The target was N-acetylglucosamine-induced protein 1, from fungi.

Target sequence: MSINDGPSSTSSSSQREDEDTALPYWQVNVPAAQRTATCPDFLADVNDKSKRILSTPDGGYKRLSWADVKSVVAENRLDAFQRVPSDLRRYLQYVFEIKRRHGSVMEFVLRERIRWGKGEMKPRGRRPFEDASDIRILYNDWPYGIDEGIVHLVVWTKFDLAEDPSTGDLTDEARRQIDDYVRTVFGSGGEDVAWFKNWKSLKSVEAVEHFHVLLNRPDLQFVADLTGNDIPMAEKLKHSEVALIE

Starting nanobody, numbered sequentially along the chain: QVQLQESGGGLVQAGGSLRLSCTTSGFYFSFLGLSWFRQAPGEEREFVGAITSSGDTTDYADSVKGRFTISRDNAKNTFYLQMNSLKTEDTAVYYCAAGGGPLRRENAEQRAKLWGQGTQVTVSS

Predicted complex (target, then binder):
């Protein structure tokens, strides 16, 4: 279950592509028989970063290796995380439909993925990470473009993860708390586990706190047990003919 | 630092019962699953059983099924191993081991981050 809450990155640089020689961004990774002459509604208002990604053929996109992931996280270069172009297209279509049908992506996530009702949002623990009922671990519904052997999870919390208002980064205490939790639950020595919290975007009254965990080639039965046999939305949609009619 | 401490070992007659405790002083107790292991002199350490962090699922070695029960008490930060119908072959040093996430027989030892020092259980005939 993933909502793209990564850092905003709108490029202001000059011309990114020669538009005289390229397909429009909404056609690039679409089989010729399925291309539309006009931009579909779900792609009409996407930002410049998304347009550049969508203009990249999947074959020209390089997934991040585990070494790349560790470097990105260690250097806090979270804007380097991107989805494979065709996955971004599917994600944007999905988000558009959710907003249209349900009005709020966050409300849908709470109801359908996390399954925390409005009255269940108050943590039972007195402190972060004290009570297991305050946490839900799920697959990221729309993982980033990372090596296929890397599992992308989202850890949702009912408690706040403290941030320094001046930097927007986690406090040292919150970072230690998350480090300890991740080592306790996922750790096999730290070399095959990475975590990050995206920089906080503009606040939302109903936003649900979360951070990301990436696992390098984990025991998949362990992940299945941990997530309650969760299946990410991107995989569910591959198995539904109705959801694939675009 | 989180530590595990076993207690409750001792000498007991065959057919008797004994309850071992495993206490932790750490925060994160609710995320810890626990496994019990035992090791008799000259033998390899043997899996006895495991309980998940939620307490909803337990797993036991065949040799102890129906006789041993693992439970947890979150208010006391304590795990228990209730051992009934004890046999002389249950004589061993019993260790508790804890790790986060779901524990299974196949992964409990590898995933254990914390180990106790062990408590001796001796079953006399």
């Amino acid at each position: 279950m993933s909502i793209n809450d990564g850092p905003s990155s709108t490029s202001s640089s000059s011309q990114r592509e020669d538009e005289d020689t390229a397909l429009p961004y909404w056609q690039v990774n679409v089989p010729a028989a399925q291309r539309t002459a006009t931009c579909p509604d779900f792609l009409a208002d996407v930002n410049d970063k998304s347009k550049r990604i969508l203009s990249t053929p999947d074959g020209g996109y390089k997934r991040l290796s585990w070494a790349d992931v560790k470097s990105v996280v260690a250097e806090n270069r979270l804007d380097a995380f991107q989805r494979v172009p065709s996955d971004l297209r599917r994600y944007l279509q999905y988000v558009f439909e959710i907003k249209r049908r349900h009005g709020s992506v966050m409300e849908f996530v709470l109801r359908e993925r996390i399954r925390w009702g409005k009255g269940e949002m108050k943590p039972r623990g007195r402190r972060p990470f004290e009570d297991a009922s305050d946490i839900r671990i799920l697959y990221n519904d729309w993982p980033y473009g990372i090596d296929e052997g890397i599992v992308h999870l989202v850890v949702w919390t009912k408690f706040d993860l403290a941030e320094d208002p001046s930097t927007g980064d986690l406090t040292d205490e919150a970072r230690r708390q998350i480090d300890d939790y991740v080592r306790t639950v996922f750790g096999s020595g730290g070399e095959d586990v990475a975590w990050f919290k995206n920089w906080k975007s503009l606040k939302s009254v109903e936003a649900v706190e979360h951070f990301h965990v990436l696992l390098n080639r984990p025991d998949l039965q362990f992940v299945a047990d941990l997530t309650g046999n969760d299946i990410p939305m991107a995989e569910k949609l591959k198995h539904s003919e109705v959801a694939l009619i675009e | 630092q989180v530590q595990l401490q076993e207690s409750g070992g001792g000498l007991v007659q065959a057919g008797g019962s004994l309850r071992l405790s495993c206490t932790t002083s750490g925060f994160y107790f609710s995320f810890l699953g626990l496994s019990w292991f035992r090791q008799a002199p000259g033998e390899e350490r043997e899996f006895v059983g495991a309980i998940t962090s939620s307490g909803d699922t337990t797993d036991y070695a065949d040799s102890v099924k129906g006789r041993f029960t693992i439970s947890r008490d979150n208010a006391k930060n304590t795990f228990y191993l209730q051992m009934n119908s004890l046999k002389t072959e249950d004589t061993a040093v019993y260790y508790c081991a804890a790790g986060g996430g779901p524990l299974r027989r196949e992964n409990a030892e590898q995933r254990a981050k914390l180990w106790g020092q062990g408590t001796q259980v001796t079953v006399s005939s």

All structures and effects on binding described here were computed rather than measured, and may be mistaken.

## Trial 1: Tyr28 and Phe31

Tryptophan in place of Tyr28 and arginine in place of Phe31, both in the binder's CDR1 loop, were expected to hurt badly relative to the starting design. Tyr28 had rested against the target's Phe129, Asp180 and Tyr181 and hydrogen-bonded to the backbone of Gln177. Phe31 had sat among target residues Phe129, Asp131, Ala132, Ile135 and Tyr181.

The variant could not be placed reliably on the target. A charged arginine probably suited that largely hydrophobic patch poorly, though the bulkier tryptophan may also have interfered. The starting design remained the current lead.

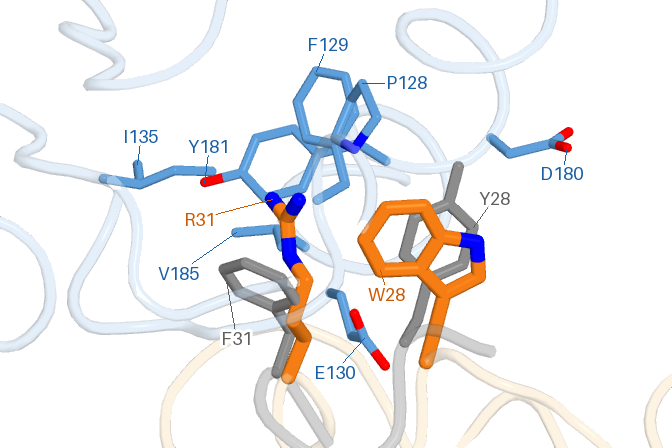
Arginine in place of Phe31 and tryptophan in place of Tyr28, laid onto the earlier pose, with old side chains gray, new ones orange and target residues, including Phe129, Ile135 and Tyr181, blue. The close-ups each come from a single predicted structure, whose polar contacts are dashed; only those that persist from model to model count as bonds in the text.

## Trial 2: Leu32

Serine in place of Leu32, in CDR1, was expected to hurt severely. The leucine had only grazed the target's Thr184, yet without it no dependable binding arrangement emerged. So small a contact did not explain the loss, and an effect on the shape of CDR1 was one possibility. The substitution was dropped.

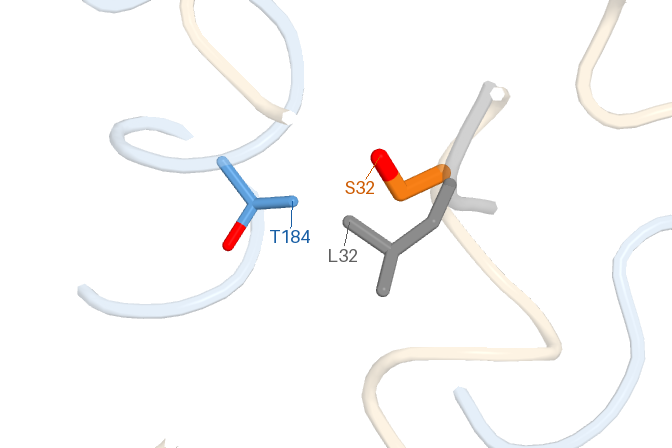
Serine in place of Leu32, laid onto the earlier pose beside the target's Thr184.

## Trial 3: Phe27 and Gln110

Proline in place of Phe27 in CDR1, together with arginine in place of Gln110 in CDR3, was expected to help. Position 27 stayed peripheral, trading a faint contact with the target's Arg127 for equally faint ones with Phe129 and Glu130. Gln110 had lacked a steady partner, whereas Arg110 formed a salt bridge with Asp219 in a target loop.

The new charge pair was the more visible explanation, but proline may also have stiffened CDR1, and neither substitution was tried alone. Both were carried forward in the current lead.

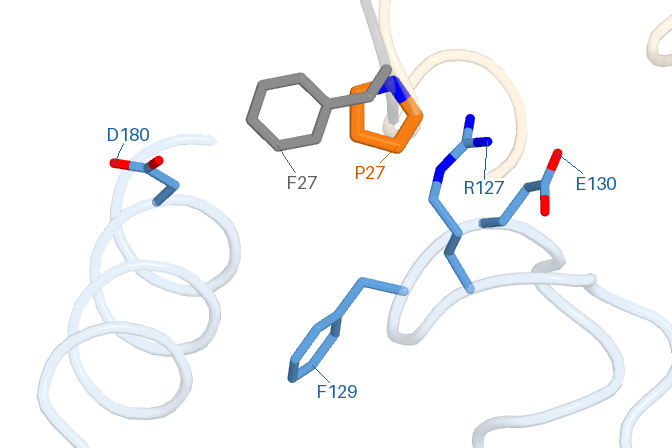
Proline in place of Phe27, near the target's Arg127, Phe129 and Glu130.

## Trial 4: Leu32 and Arg111

This trial put arginine in place of Leu32 in CDR1 and phenylalanine in place of Arg111 in CDR3, a pairing that was expected to help. In the current lead, Leu32 had lain against the target's Thr184, which Arg32 only brushed. Phe111 kept the arginine's contact with the target's Phe222 and added one with Asp219.

Elsewhere, the binder's Pro102 gained contacts with the target's Phe222 and Leu226, and Tyr28 moved its hydrogen bond from the backbone of Gln177 to Asp180. The benefit may therefore have come indirectly, through a better seating of both loops. This variant became the current lead.

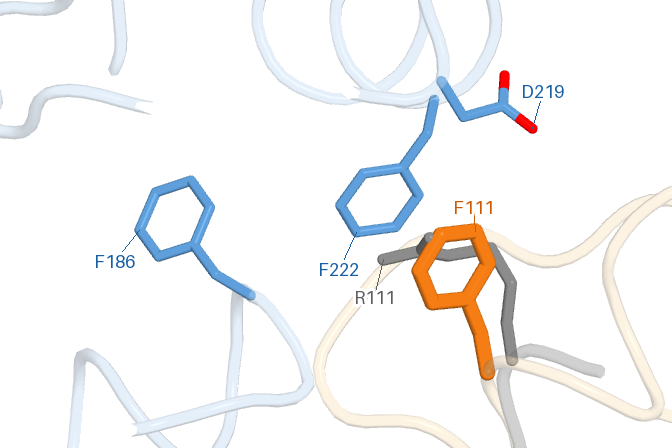
Phenylalanine in place of Arg111, with the target's Phe186, Asp219 and Phe222.

## Trial 5: Arg104

Histidine in place of Arg104, in CDR3, was expected to hurt greatly. The arginine had stretched along Gln221 and Asp225 on a target helix, forming a salt bridge with the aspartate. With histidine, the binder had no convincing position on the target. Being shorter and mostly uncharged at neutral pH, histidine probably could replace neither the reach nor the charge. Arg104 was retained.

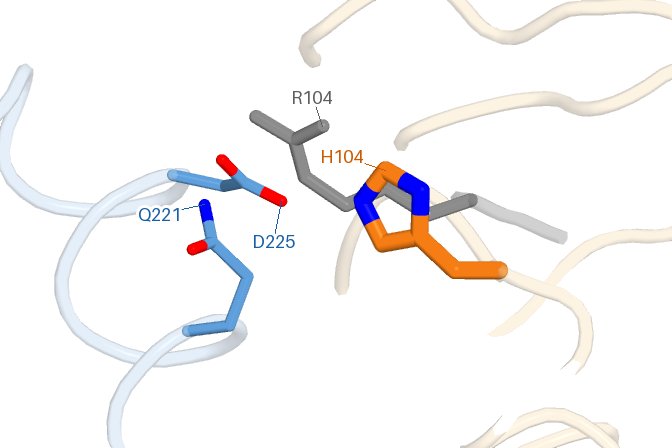
Histidine in place of Arg104, beside the target's Gln221 and Asp225.

## Trial 6: Ser30 and Asn107

Placing tryptophan at Ser30 in CDR1 and arginine at Asn107 in CDR3 was expected to hurt heavily. Ser30 had hydrogen-bonded to the backbone of the target's Ala132, while Asn107 had skimmed Asp219 and Phe222. The modelled complex was too uncertain to show new contacts.

Tryptophan removed the hydroxyl and may have been too large to sit so near the target backbone, although arginine could also have disturbed CDR3. Neither was kept.

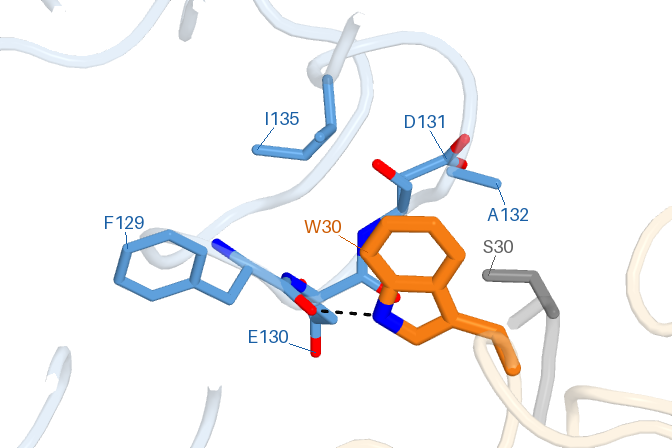
Tryptophan in place of Ser30, with target residues including Glu130, Asp131 and Ala132.

## Trial 7: Phe31

On its own, tryptophan in place of the binder's Phe31 was expected to hurt. The larger ring still met the target's Ala132 and Tyr181, reached Thr184 and Val185, and hydrogen-bonded to the backbone of Phe129. However, it gave up the phenylalanine's packing against Phe129, Asp131 and Ile135.

The binder's Tyr28 also lost its hold on the target's Asp180 and Tyr181, including the hydrogen bond, and picked up Glu130. Tryptophan apparently fitted only by sitting differently and unsettling a neighbour, a cost its new hydrogen bond did not repay. The current lead stood.

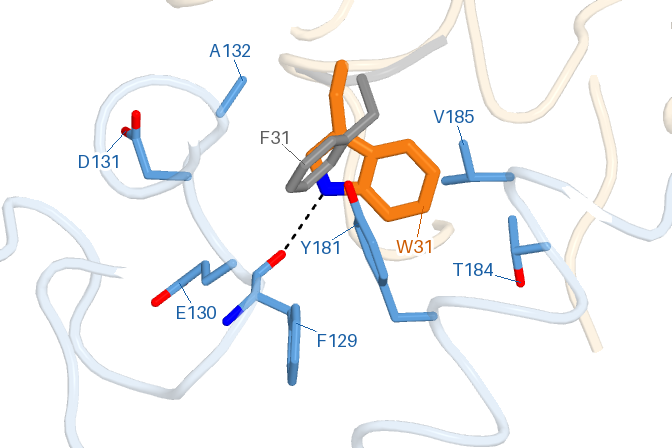
Tryptophan in place of Phe31, among target residues including Phe129, Ala132, Tyr181 and Val185.

## Trial 8: Phe31 and Pro102

Leucine in place of Phe31 in CDR1 and lysine in place of Pro102 in CDR3 were together expected to hurt. Leucine touched the same target residues as phenylalanine had. Lysine lost the proline's packing against the target's Phe222, Asp225 and Leu226, leaving a backbone hydrogen bond to Asp225.

The binder also shifted. Its Val2 and Arg32 settled against the target's Asp180 and Thr184, respectively, Ser30 switched its hydrogen bond from Ala132 to Glu130, and Tyr28 lost its bond to Asp180 and its contact with Thr184. Removing proline's compact, nonpolar ring was a plausible cause, but leucine could not be assumed harmless. Both were set aside.

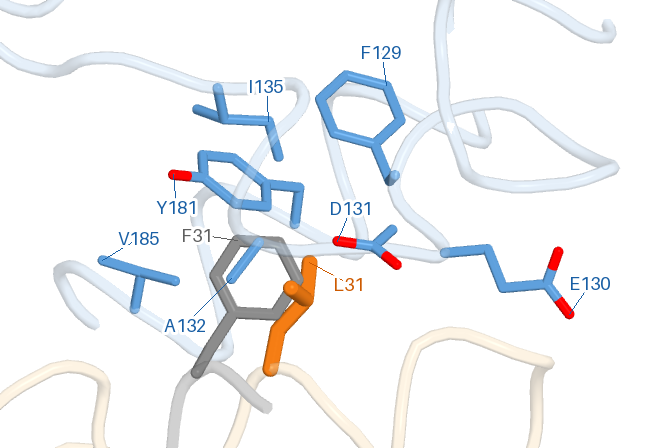
Leucine in place of Phe31, with target residues including Phe129, Ala132, Ile135 and Tyr181.

## Trial 9: Tyr28 and Phe111

The combination of phenylalanine in place of Tyr28 and leucine in place of Phe111 was expected to hurt considerably. The binder adopted a different orientation. Where Tyr28 had contacted the target's Asp180, Tyr181 and Thr184, Phe28 met only Gln177. Leu111 lay against the target's Phe222, Asp225 and Leu226, the surface that Pro102 occupied in the current lead.

Phenylalanine lacks tyrosine's hydroxyl, so losing the hydrogen bond to Asp180 may have released CDR1, though this pair could not separate the two effects. The current lead was unchanged.

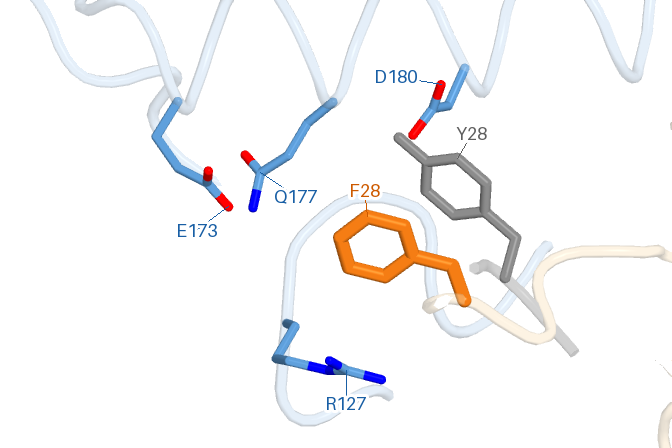
Phenylalanine in place of Tyr28, with the old binder laid onto the new pose near the target's Arg127, Glu173, Gln177 and Asp180.

## Trial 10: Tyr28 and Phe111

Phenylalanine in place of Tyr28, this time with arginine in place of Phe111, was expected to hurt sharply. No trustworthy complex was predicted, so neither the tyrosine's bond to the target's Asp180 nor Phe111's contacts with Asp219 and Phe222 had a visible replacement. A large loss alongside two different residues at position 111 pointed toward the shared substitution at 28. The variant was not adopted.

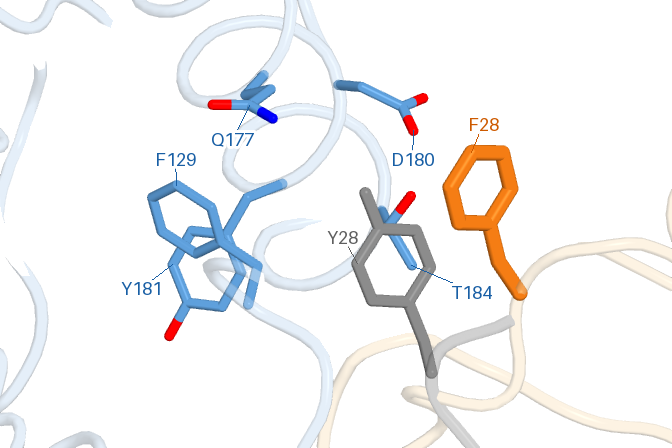
Phenylalanine in place of Tyr28, laid onto the earlier pose near target residues including Asp180, Tyr181 and Thr184.

## Trial 11: Gly100 and Gly101

In CDR3, valine in place of Gly100 and arginine in place of Gly101 were expected to hurt by a wide margin. Gly100 had made light contact with the target's Thr184 and Val185, and Gly101 with Val185 and Phe222. The variant's placement was unresolved.

Glycine permits close approach and backbone angles that other residues resist, so the added side chains may have crowded the target or distorted the loop leading into Pro102. Both glycines stayed.

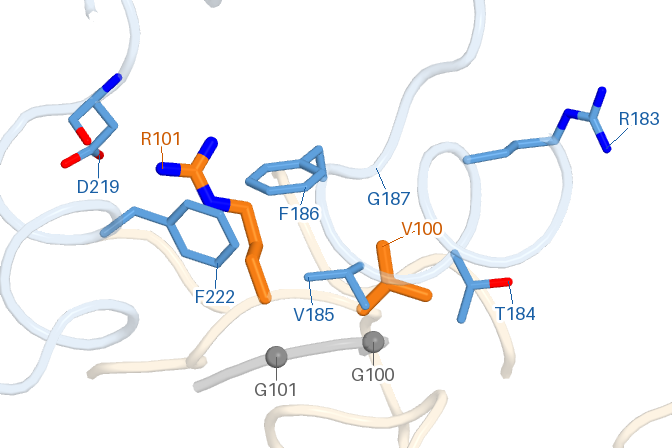
Valine in place of Gly100 and arginine in place of Gly101, laid onto the earlier pose near target residues including Thr184, Val185 and Phe222.

## Trial 12: Tyr28 and Phe31

Arginine in place of Tyr28, paired with tryptophan in place of Phe31, was expected to hurt badly. The original rings had covered the target from Phe129 and Ile135 across to the helix bearing Asp180, and their replacements gave no reliable fit. Tryptophan alone had cost less in trial 7, suggesting that arginine added to the damage despite the acidic Asp180 nearby. Neither substitution went forward.

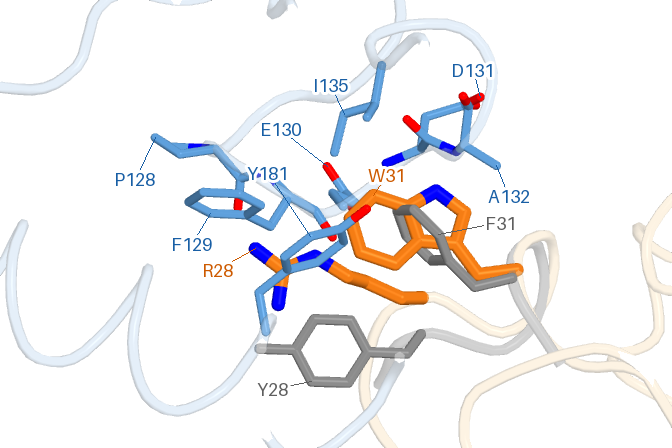
Tryptophan in place of Phe31 and arginine in place of Tyr28, laid onto the earlier pose near target residues including Phe129, Ile135 and Tyr181.

## Trial 13: Phe111

Arginine in place of Phe111, restoring the starting residue in CDR3, was expected to help. It gave up the ring's contact with the target's Asp219, stayed against Phe222 and formed a salt bridge with Glu191 in a target loop. Arginine probably suited this spot because it offered both a packing surface and a positive tip. The variant became the current lead.

This result also clarified earlier pairs. The design differed from that of trial 3 only by Arg32, which thus appeared to account for the gain in trial 4, although its slight contact did not explain why. It differed from the trial 10 variant only by having tyrosine at 28, supporting the importance of that hydroxyl.

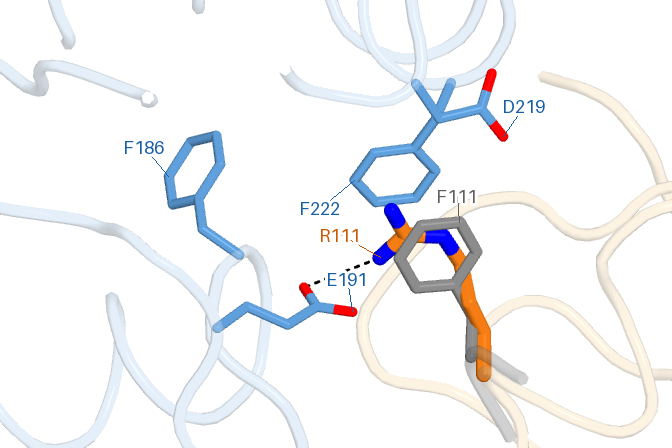
Arginine in place of Phe111, with the target's Phe186, Glu191, Asp219 and Phe222.

## Trial 14: Tyr28 and Asn107

Together, arginine in place of Tyr28 and valine in place of Asn107 were expected to hurt severely. Tyr28 had nestled against the target's Phe129, Asp180 and Thr184 and hydrogen-bonded to Asp180, while Asn107 had scarcely reached Asp219 and Phe222. No credible bound arrangement remained. Loss of the tyrosine was the likelier cause, though valine was never tested separately. The current lead was kept.

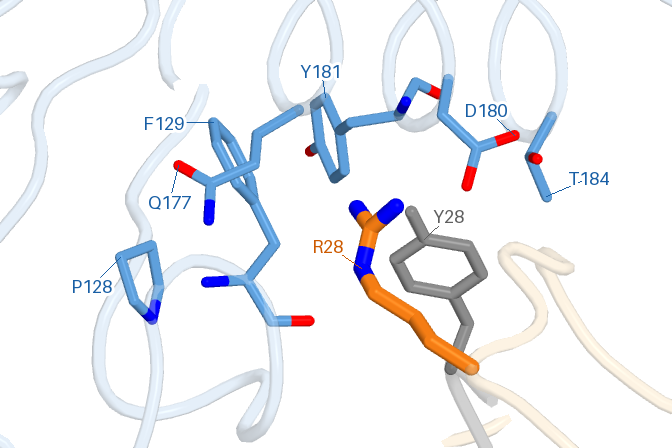
Arginine in place of Tyr28, laid onto the earlier pose near target residues including Phe129, Asp180 and Thr184.

## The resulting design

The best design came from trial 13 and carried proline in place of Phe27, arginine in place of Leu32 and arginine in place of Gln110. Together these were expected to help greatly relative to the start, with moderate confidence in the predicted interface.

Final sequence: QVQLQESGGGLVQAGGSLRLSCTTSGPYFSFRGLSWFRQAPGEEREFVGAITSSGDTTDYADSVKGRFTISRDNAKNTFYLQMNSLKTEDTAVYYCAAGGGPLRRENAERRAKLWGQGTQVTVSS

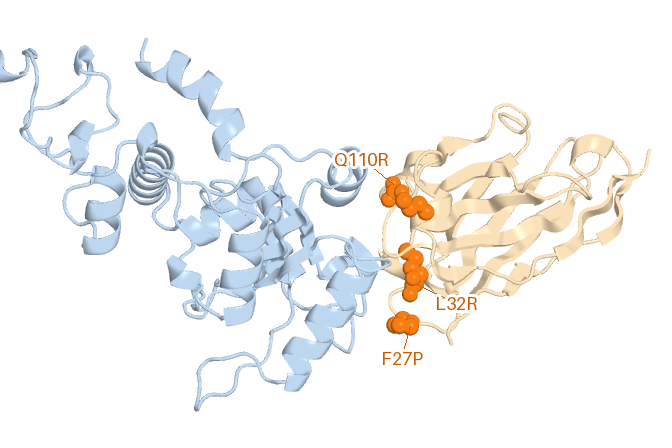
The whole final complex, with the target pale blue, the binder pale orange and the side chains that differ from the start as orange spheres.

In the binder's CDR1, the predictions favored tyrosine at 28, with its ring against the target and its hydroxyl available to Asp180. They also favored a small hydrogen-bonding residue at 30, beside the target's Ala132, and phenylalanine at 31 for the patch around Phe129, Ile135 and Tyr181. Arginine was preferred at 32 despite little direct contact.

In CDR3, they favored glycines at 100 and 101, followed by Pro102 against the target's Phe222 and Leu226. Around that nonpolar contact, binder arginines at 104, 110 and 111 paired with the target's Asp225, Asp219 and Glu191, respectively, while Lys113 rested against Ser188.

The predictions argued most directly against losing the Tyr28 hydroxyl, enlarging Phe31, or using serine at 32 or histidine at 104. Bulk at 30, 100 or 101 and positive charge at 28, 31 or 102 also fared poorly, though only tested in pairs. Positive charge looked most clearly useful where a long side chain could reach an acidic partner while leaving the aromatic and proline contacts intact.